The target is an archaeal KEOPS complex subunit, possibly a single domain of it.

Target sequence: MGEQEYEVEITHEGEEEVLRKFLAAMPNFGDNGSKIVAEISNNILRIKITAGDIKTIRSLGDKVMVAMAEIEDSL

Starting nanobody, numbered sequentially along the chain: QVQLQESGGGLVQAGGSLKLSCTASGLISSLKTMGWFRQIARKKREFVASIYSLGGGTNYLDSVKGRFIISRDDAKNTLYLQMNSLKPEDTAVYYCAASREYVLGIGDDGYDYWGQGTQVTVSS

Co-folded model of the target and the binder:
């Protein structure tokens, strides 16, 4: 049967040039038990977090949100 | 389909330097993230460094910051890792990895393409 995996997606709208600056400024997150990837299309930055437990998803999501807020303040 | 091939590994004394290369057989322009991982026997692969295609953003494992420099040359379809001030704990098989997505995590699950690895041995 399938494994239990949890997933969350965080999105941010903006001009693609600005979104690329967001990505370039983002730190790395997580550990070897999680997957964090991003794409930019149609003026949306989509960050997808996948991990094996809810506490990890929540922790990584919070860190991503904090990083995005800090980057937005600096632009 | 992208195939990755590492080279440049070898035996070096502590304090020495090595430069690893990784050549790609496919279109590297579609690889938004390239990186290096290393593996000591019977341990999980460990993130070492990554670099993005645009903006040149780089990320490093804390223990290699200031000693290792990742770079890419898209015209040559080649990724590099300059390793300076090598320590015995840097002994590992080093893997080149790549993704068509921007990888923000240190885990290996975000990378779709992998080389076969090159051995780096640092003697004390």
């Amino acid at each position: 049967m399938g494994e239990q995996e949890y997933e969350v997606e965080i999105t941010h709208e903006g001009e693609e040039e600005v979104l690329r600056k967001f990505l370039a400024a983002m730190p790395n997150f997580g550990d070897n038990g999680s997957k964090i990837v991003a794409e930019i299309s149609n003026n949306i930055l989509r960050i997808k977090i996948t991990a094996g437990d809810i506490k990890t998803i929540r922790s990584l999501g919070d860190k991503v949100m904090v990083a995005m807020a800090e980057i937005e303040d600096s632009l | 389909q992208v195939q990755l091939q590492e080279s440049g590994g070898g035996l070096v004394q502590a304090g020495g330097s090595l430069k690893l290369s990784c050549t790609a057989s496919g279109l590297i322009s579609s690889l938004k993230t390239m990186g290096w991982f290393r593996q000591i026997a019977r341990k999980k692969r460990e993130f070492v460094a990554s670099i993005y295609s645009l903006g040149g953003g780089t990320n490093y494992l804390d223990s290699v910051k200031g000693r290792f420099i990742i770079s890419r040359d898209d015209a040559k379809n080649t990724l590099y890792l300059q390793m300076n001030s090598l320590k015995p704990e840097d002994t590992a098989v080093y893997y080149c990895a790549a993704s068509r997505e921007y990888v923000l995590g240190i885990g290996d699950d975000g990378y779709d393409y992998w080389g076969q690895g090159t051995q780096v041995t640092v003697s004390s």

All structures and binding effects here are computed estimates, and would take experiments to confirm.

## Trial 1

With Asn59→Ile + Tyr102→Phe in the binder, predicted affinity is much lower than for the parent, the best design so far. In the parent, CDR2's Asn59 rests against target Asn28, while CDR3's Tyr102 contacts target Leu23 and Ala38 and shares a backbone hydrogen bond with the latter. Both swaps remove a polar group, but the variant cannot be placed reliably and neither can be singled out.

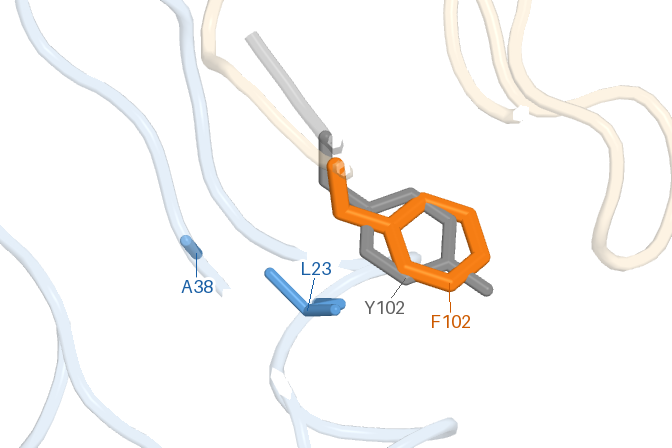
Tyr102→Phe laid onto the parent's pose by target Leu23 and Ala38, with the old side chain gray, the new one orange and target residues blue. Only one of the repeated predictions is pictured each time, with dashes for its possible hydrogen bonds; a bond that most other predictions lack is treated as absent in the text.

## Trial 2

Lys32→Gly, in CDR1, is predicted to be deleterious. The lysine forms a salt bridge with target Glu39, which glycine cannot replace. Elsewhere, the binder's framework Arg45 loses its backbone hydrogen bond to target Asn32, and its Leu104 loses contact with target Leu23. The charge pair may help to position this binder.

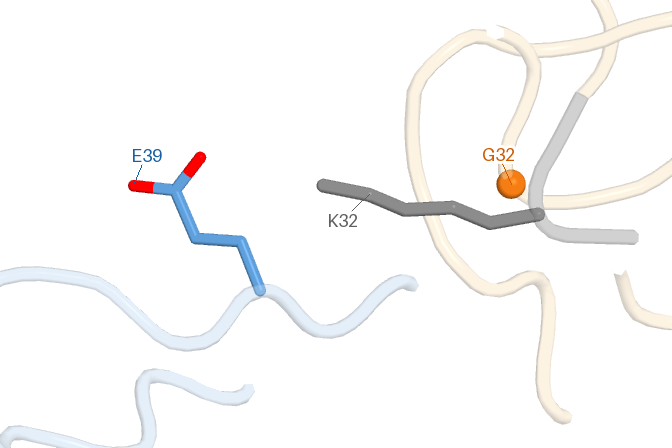
Lys32→Gly, shown with target Glu39.

## Trial 3

Predicted binding is sharply reduced by Asn59→Ser in CDR2, and the model finds no dependable binding mode. Serine is polar but shorter than asparagine, and may not reach target Asn28. Together with the isoleucine in trial 1, this suggests that the position needs both the length and the polarity of the amide.

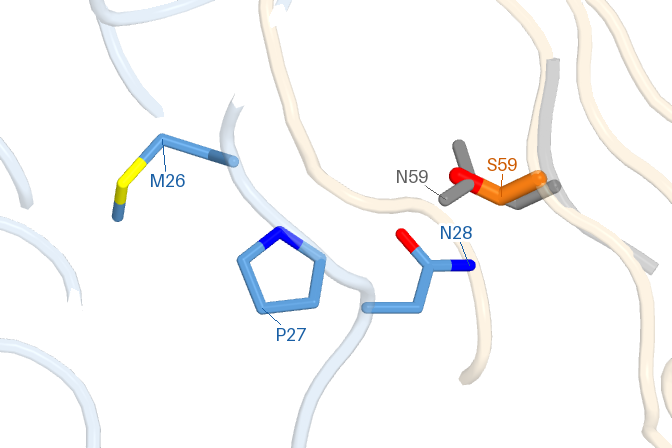
Asn59→Ser overlaid on the parent's pose, with target Met26, Pro27 and Asn28.

## Trial 4

The CDR3 pair Val103→Ile + Gly110→Asp is predicted to be strongly deleterious. In the parent, Val103 only grazes target Asn28, Ile36 and Val37, and Gly110 lies loosely by target Lys35 and Val37. Replacing glycine adds a charge and restricts the backbone, which could disturb the loop. However, the variant's placement is uncertain and the two effects cannot be separated.

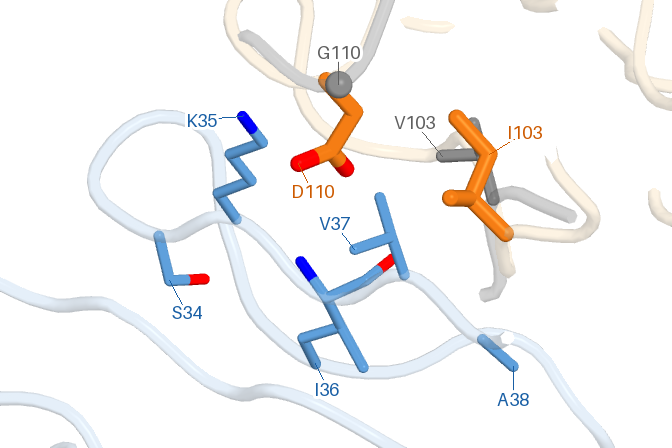
Val103→Ile + Gly110→Asp overlaid on the parent's pose, along target Ser34 to Ala38.

## Trial 5

Tyr102→Ser in CDR3 gives a far lower predicted affinity, with no trustworthy model of the complex. The parent's ring spans Leu23 on a target helix and Ala38 on a target strand. Serine keeps a hydroxyl but offers almost no nonpolar surface, so the ring is probably what this spot needs.

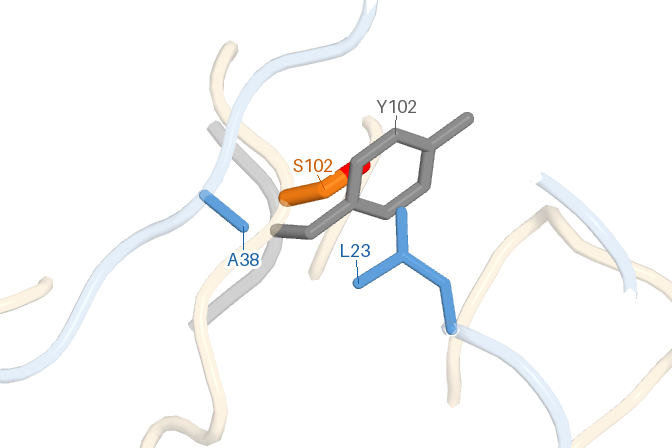
Tyr102→Ser set on the parent's pose, beside target Leu23 and Ala38.

## Trial 6

With Asp109→Asn in CDR3, predicted binding is improved, and the variant becomes the parent. Both side chains lie against target Lys35, and binder Arg45 loses its backbone hydrogen bond to target Asn32, so the contacts do not explain the gain. A neutral amide may be cheaper to shield from water than a carboxylate, or better suited to a target that is acidic overall.

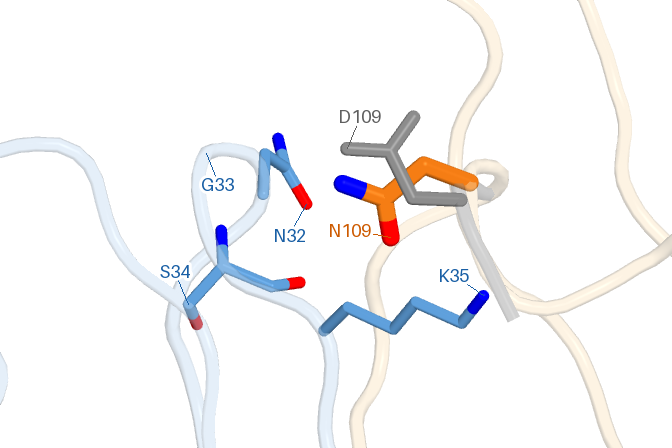
Asp109→Asn, with target Asn32, Gly33, Ser34 and Lys35.

## Trial 7

After Gly105→Tyr in CDR3, the modelled interface deteriorates badly. The glycine sits lightly against target Asn28, Phe29 and Ile36, whereas the tyrosine lies on target Ser34, Lys35 and Ile36. Binder Leu54 gains contact with target Arg20, but binder Asn109 leaves target Lys35. The ring probably crowds a place where the loop needs a small, flexible residue.

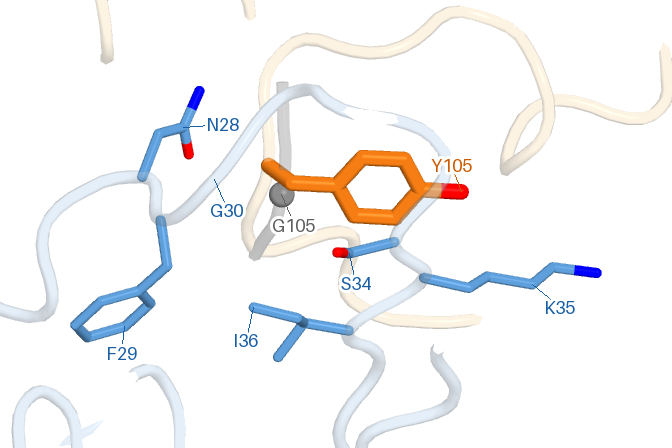
Gly105→Tyr, between target Asn28 to Gly30 and Ser34 to Ile36.

## Trial 8

Predicted affinity is lower with Ile106→Thr + Asn109→Asp, both in CDR3. Ile106 covers the target loop from Asn28 to Asp31 and pairs its backbone with Phe29. Threonine gains a hydrogen bond to the target's Asp31 backbone, but gives up the pairing and covers less of the loop. The restored Asp109 only skims target Gly33 to Lys35. Since that swap undoes trial 6, it may account for some or all of the decline.

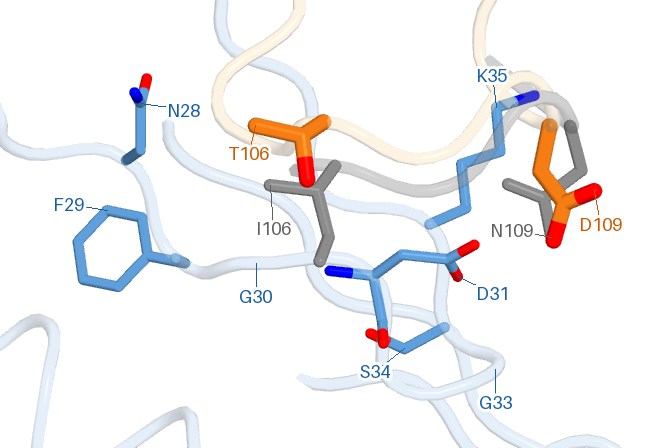
Ile106→Thr + Asn109→Asp, with target Asn28 to Asp31 and Gly33 to Lys35.

## Trial 9

Ser50→Thr + Leu104→Thr greatly reduces predicted binding. CDR3's Leu104 nestles among target Leu23, Phe29, Ile36, Ala38 and Ile47, with backbone hydrogen bonds to Phe29 and Ile36. Threonine retains only the contact and bond with Ile36. In CDR2, position 50 loses its faint touch on target Asn28.

New contacts from binder Arg45, Tyr52 and Tyr60 do not compensate. An underfilled hydrophobic pocket is the likeliest cause, although the swap at 50 may contribute.

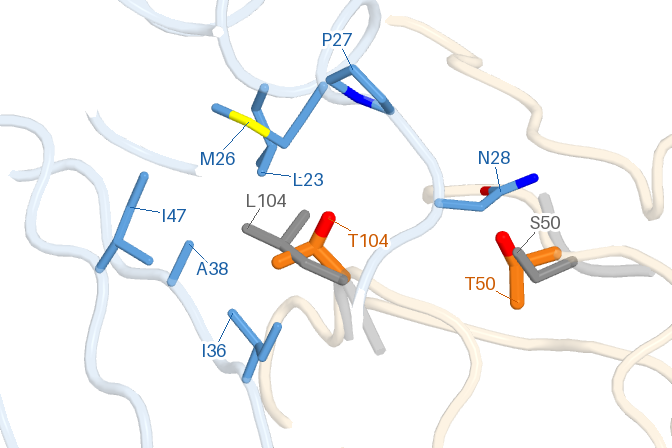
Ser50→Thr + Leu104→Thr, with target residues including Leu23, Asn28, Ile36, Ala38 and Ile47.

## Trial 10

Leu104→Met in CDR3 is predicted to be deleterious. Methionine still reaches target Leu23, Ile36 and Ile47 and adds Met26, while binder Tyr52 gains contact with target Leu23. Contact with target Phe29 and Ala38 is lost, however, as is the backbone bond to Phe29. Hydrophobicity alone seems insufficient here, and leucine's branched shape probably fits the pocket better.

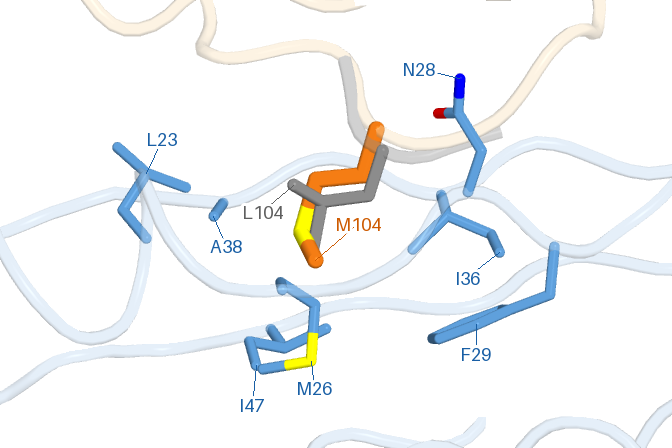
Leu104→Met among target Leu23, Met26, Asn28, Phe29, Ile36, Ala38 and Ile47.

## Trial 11

The modelled interface improves with Val103→Trp + Ile106→Phe in CDR3, and both swaps are carried forward. Where valine made only glancing contact, tryptophan lies along the target strand from Lys35 to Val37. Phenylalanine keeps the contacts with target Asn28 and Phe29 and the backbone bond to Phe29, but leaves Gly30 and Asp31.

Binder Tyr52 and Asn59 gain contact with target Leu23 and Pro27 respectively, while binder Asn109 leaves target Lys35. Broad rings plausibly cover this surface better, though neither swap is tested alone.

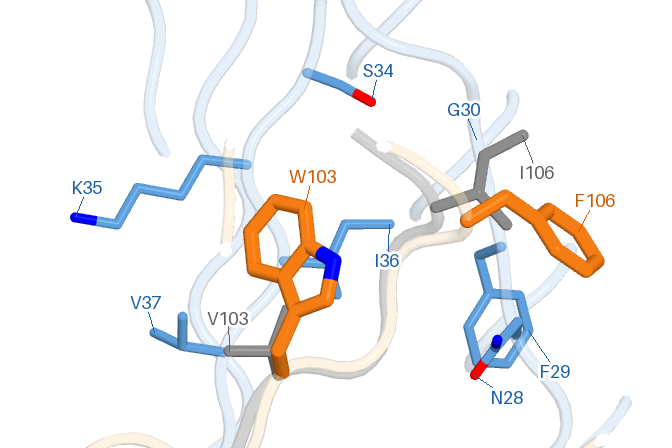
Val103→Trp + Ile106→Phe, with target Asn28 to Gly30 and Ser34 to Val37.

## Trial 12

For Leu104→Pro in CDR3, predicted affinity is far lower and no credible pose emerges. The parent's leucine now contacts target Met26, Phe29, Ile36, Ala38 and Ile47, and bonds through its backbone to Phe29 and Ile36. Proline is shorter, constrains the chain and has no backbone NH to donate, so it probably spoils both the pocket fit and the pairing.

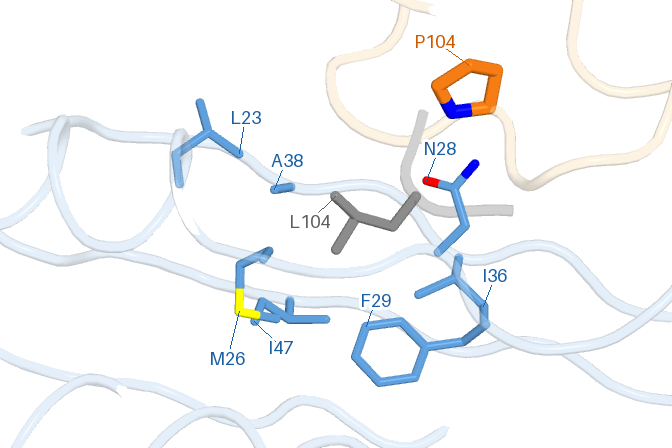
Leu104→Pro placed on the parent's pose, with target residues including Met26, Phe29, Ile36, Ala38 and Ile47.

## Trial 13

Tyr52→Phe in CDR2 is predicted to be beneficial and passes into the parent. Both rings rest on target Leu23, so the contacts show no obvious reason for the gain. The tyrosine hydroxyl makes no hydrogen bond to the target, and removing it may spare the cost of burying a polar group beside a leucine.

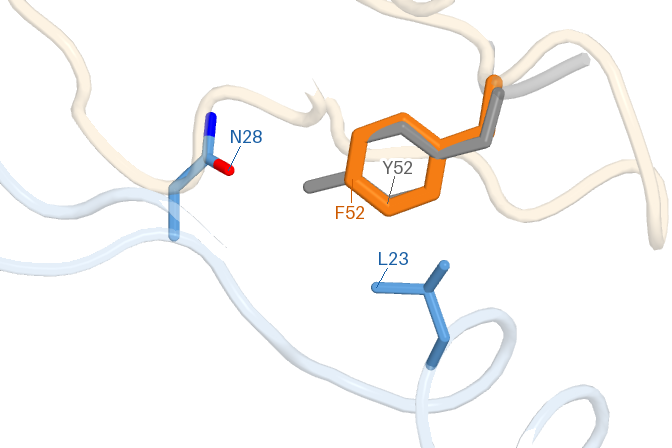
Tyr52→Phe, with target Leu23 and Asn28.

## Trial 14

Predicted binding is reduced by Gly57→Ala in CDR2. The added methyl turns a slight touch on target Ala24 into firm contact, and binder Leu54 reaches target Leu23. However, binder Asn59 loses its hydrogen bond to the backbone of target Met26. The methyl may shift CDR2 enough to trade that bond for less useful packing.

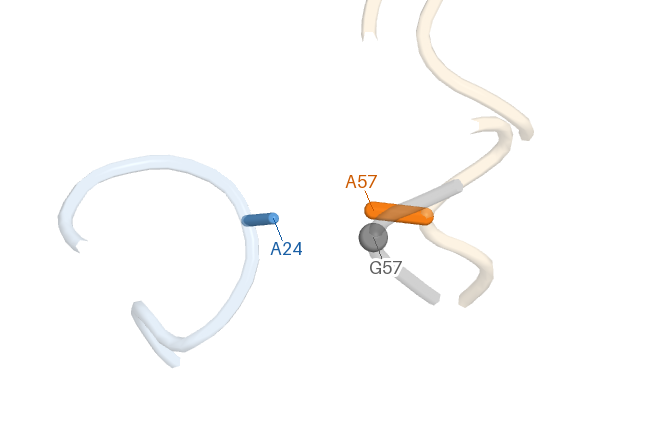
Gly57→Ala, next to target Ala24.

## Trial 15

With Phe52→Asn in CDR2, the modelled interface deteriorates. The ring's contact with target Leu23 gives way to a light brush against Leu23 and Ala24. Binder Ser50, Leu54 and Gly57 pick up interactions with target Asn28, Leu23 and Ala24 respectively, but binder Asn59 loses its bond to target Met26. A small polar amide appears to be a poor cover for the leucine.

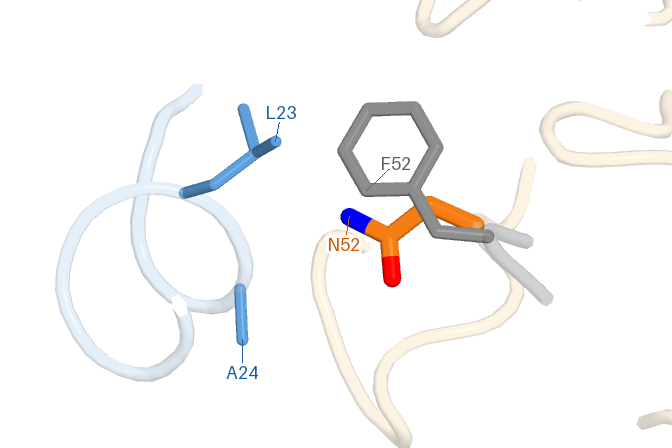
Phe52→Asn, with target Leu23 and Ala24.

## Trial 16

Tyr102→Gln in CDR3 is predicted to be highly deleterious. Glutamine keeps the contacts with target Leu23 and Ala38 and the backbone bond to Ala38, and binder Glu101 even gains a salt bridge with target Lys35. The losses are in CDR2, where Phe52 leaves target Leu23 and Asn59 no longer bonds to target Met26. As with serine in trial 5, the missing ring may be the cause, perhaps because it also helps to seat neighboring residues.

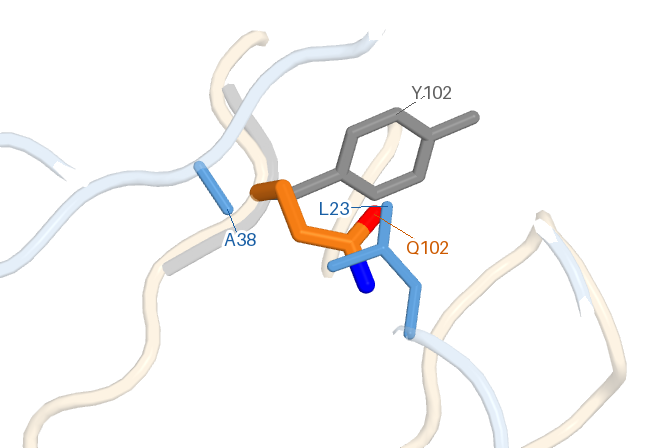
Tyr102→Gln, with target Leu23 and Ala38.

## Trial 17

Gly57→Ala + Ser99→Ala gives a lower predicted affinity. In CDR2, Ala57 again presses on target Ala24, and Asn59 again loses its bond to the target's Met26 backbone. Position 99 in CDR3 makes no lasting contact with the target as either residue. The result resembles trial 14, so the swap at 57 is probably enough to explain it.

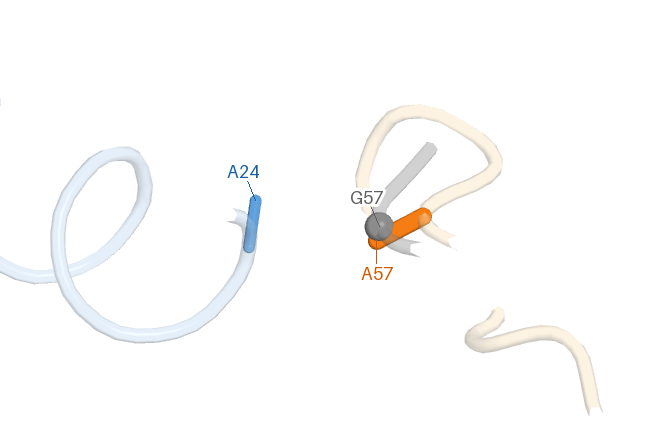
Gly57→Ala, shown with target Ala24.

## Trial 18

Predicted binding is severely reduced with Phe52→Leu + Leu104→Gln, and the binder's position becomes uncertain. The CDR2 swap removes the ring over target Leu23. The CDR3 swap would put a polar amide among target Met26, Phe29, Ile36, Ala38 and Ile47. The latter looks especially costly, but both positions are sensitive and their shares are unknown.

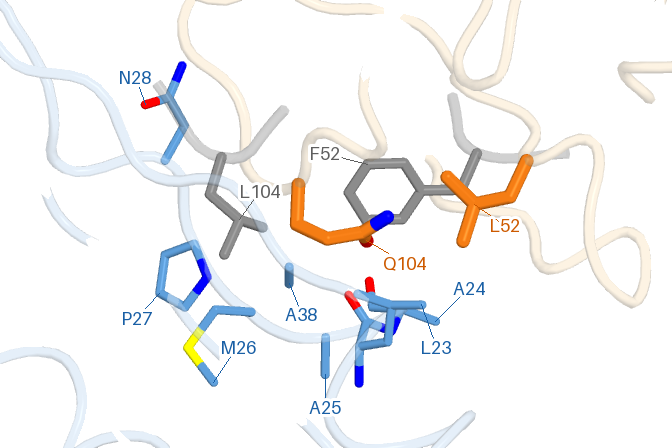
Phe52→Leu + Leu104→Gln overlaid on the parent's pose, with target Leu23 to Asn28 and Ala38.

## Trial 19

After Phe52→Gly in CDR2, the modelled interface deteriorates sharply. Without a side chain, the position no longer engages target Leu23. As in trial 15, binder Ser50 and Gly57 form hydrogen bonds with target Asn28 and Ala24, while binder Asn59 loses its bond to target Met26. The larger decline with glycine than with asparagine suggests that bulk matters here.

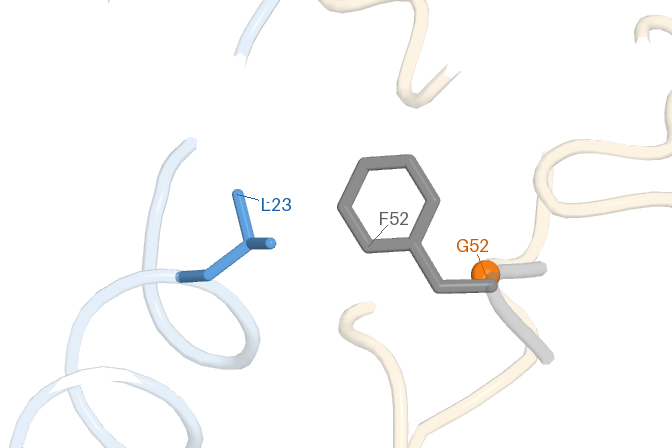
Phe52→Gly, with target Leu23.

## What the target wants

The best design comes from trial 13 and carries Tyr52→Phe + Val103→Trp + Ile106→Phe + Asp109→Asn. Its predicted affinity is much higher than that of the starting nanobody, and its interface is modelled with confidence.

Final sequence: QVQLQESGGGLVQAGGSLKLSCTASGLISSLKTMGWFRQIARKKREFVASIFSLGGGTNYLDSVKGRFIISRDDAKNTLYLQMNSLKPEDTAVYYCAASREYWLGFGDNGYDYWGQGTQVTVSS

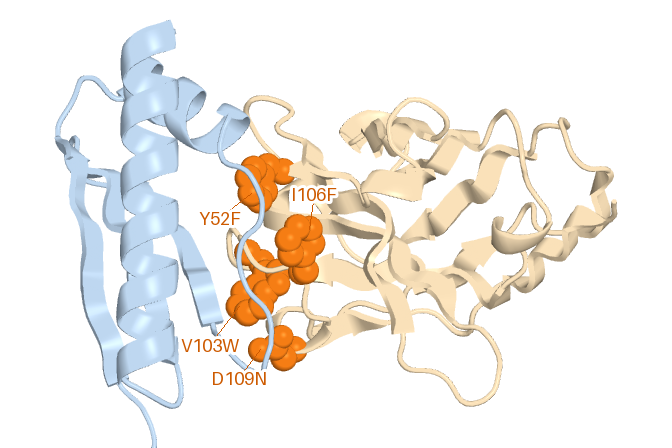
The final complex, with the target pale blue, the binder pale orange and the side chains that differ from the start as orange spheres.

The predictions favor a CDR3 that pairs its backbone with target Phe29, Ile36 and Ala38 and places leucine at 104, in the pocket lined by those residues, Met26 and Ile47. They favor aromatic rings over target Leu23, from binder Tyr102 and Phe52. Binder Trp103 along target Lys35 to Val37 and Phe106 on target Asn28 and Phe29 are supported as a pair.

At the polar edges, the models prefer amides. Binder Asn59 hydrogen-bonds to target Asn28 and the Met26 backbone, and binder Asn109 to the target's Ser34 backbone. Lys32 in CDR1 helps the starting design, although its salt bridge is not among the final contacts.

The predictions argue against adding side chains at binder Gly57 and Gly105, putting small or polar residues in place of the rings at 52 and 102, shortening Asn59, or replacing Leu104, even with methionine. New contacts are no guarantee of better predicted binding when they come at the expense of existing hydrogen bonds or hydrophobic cover.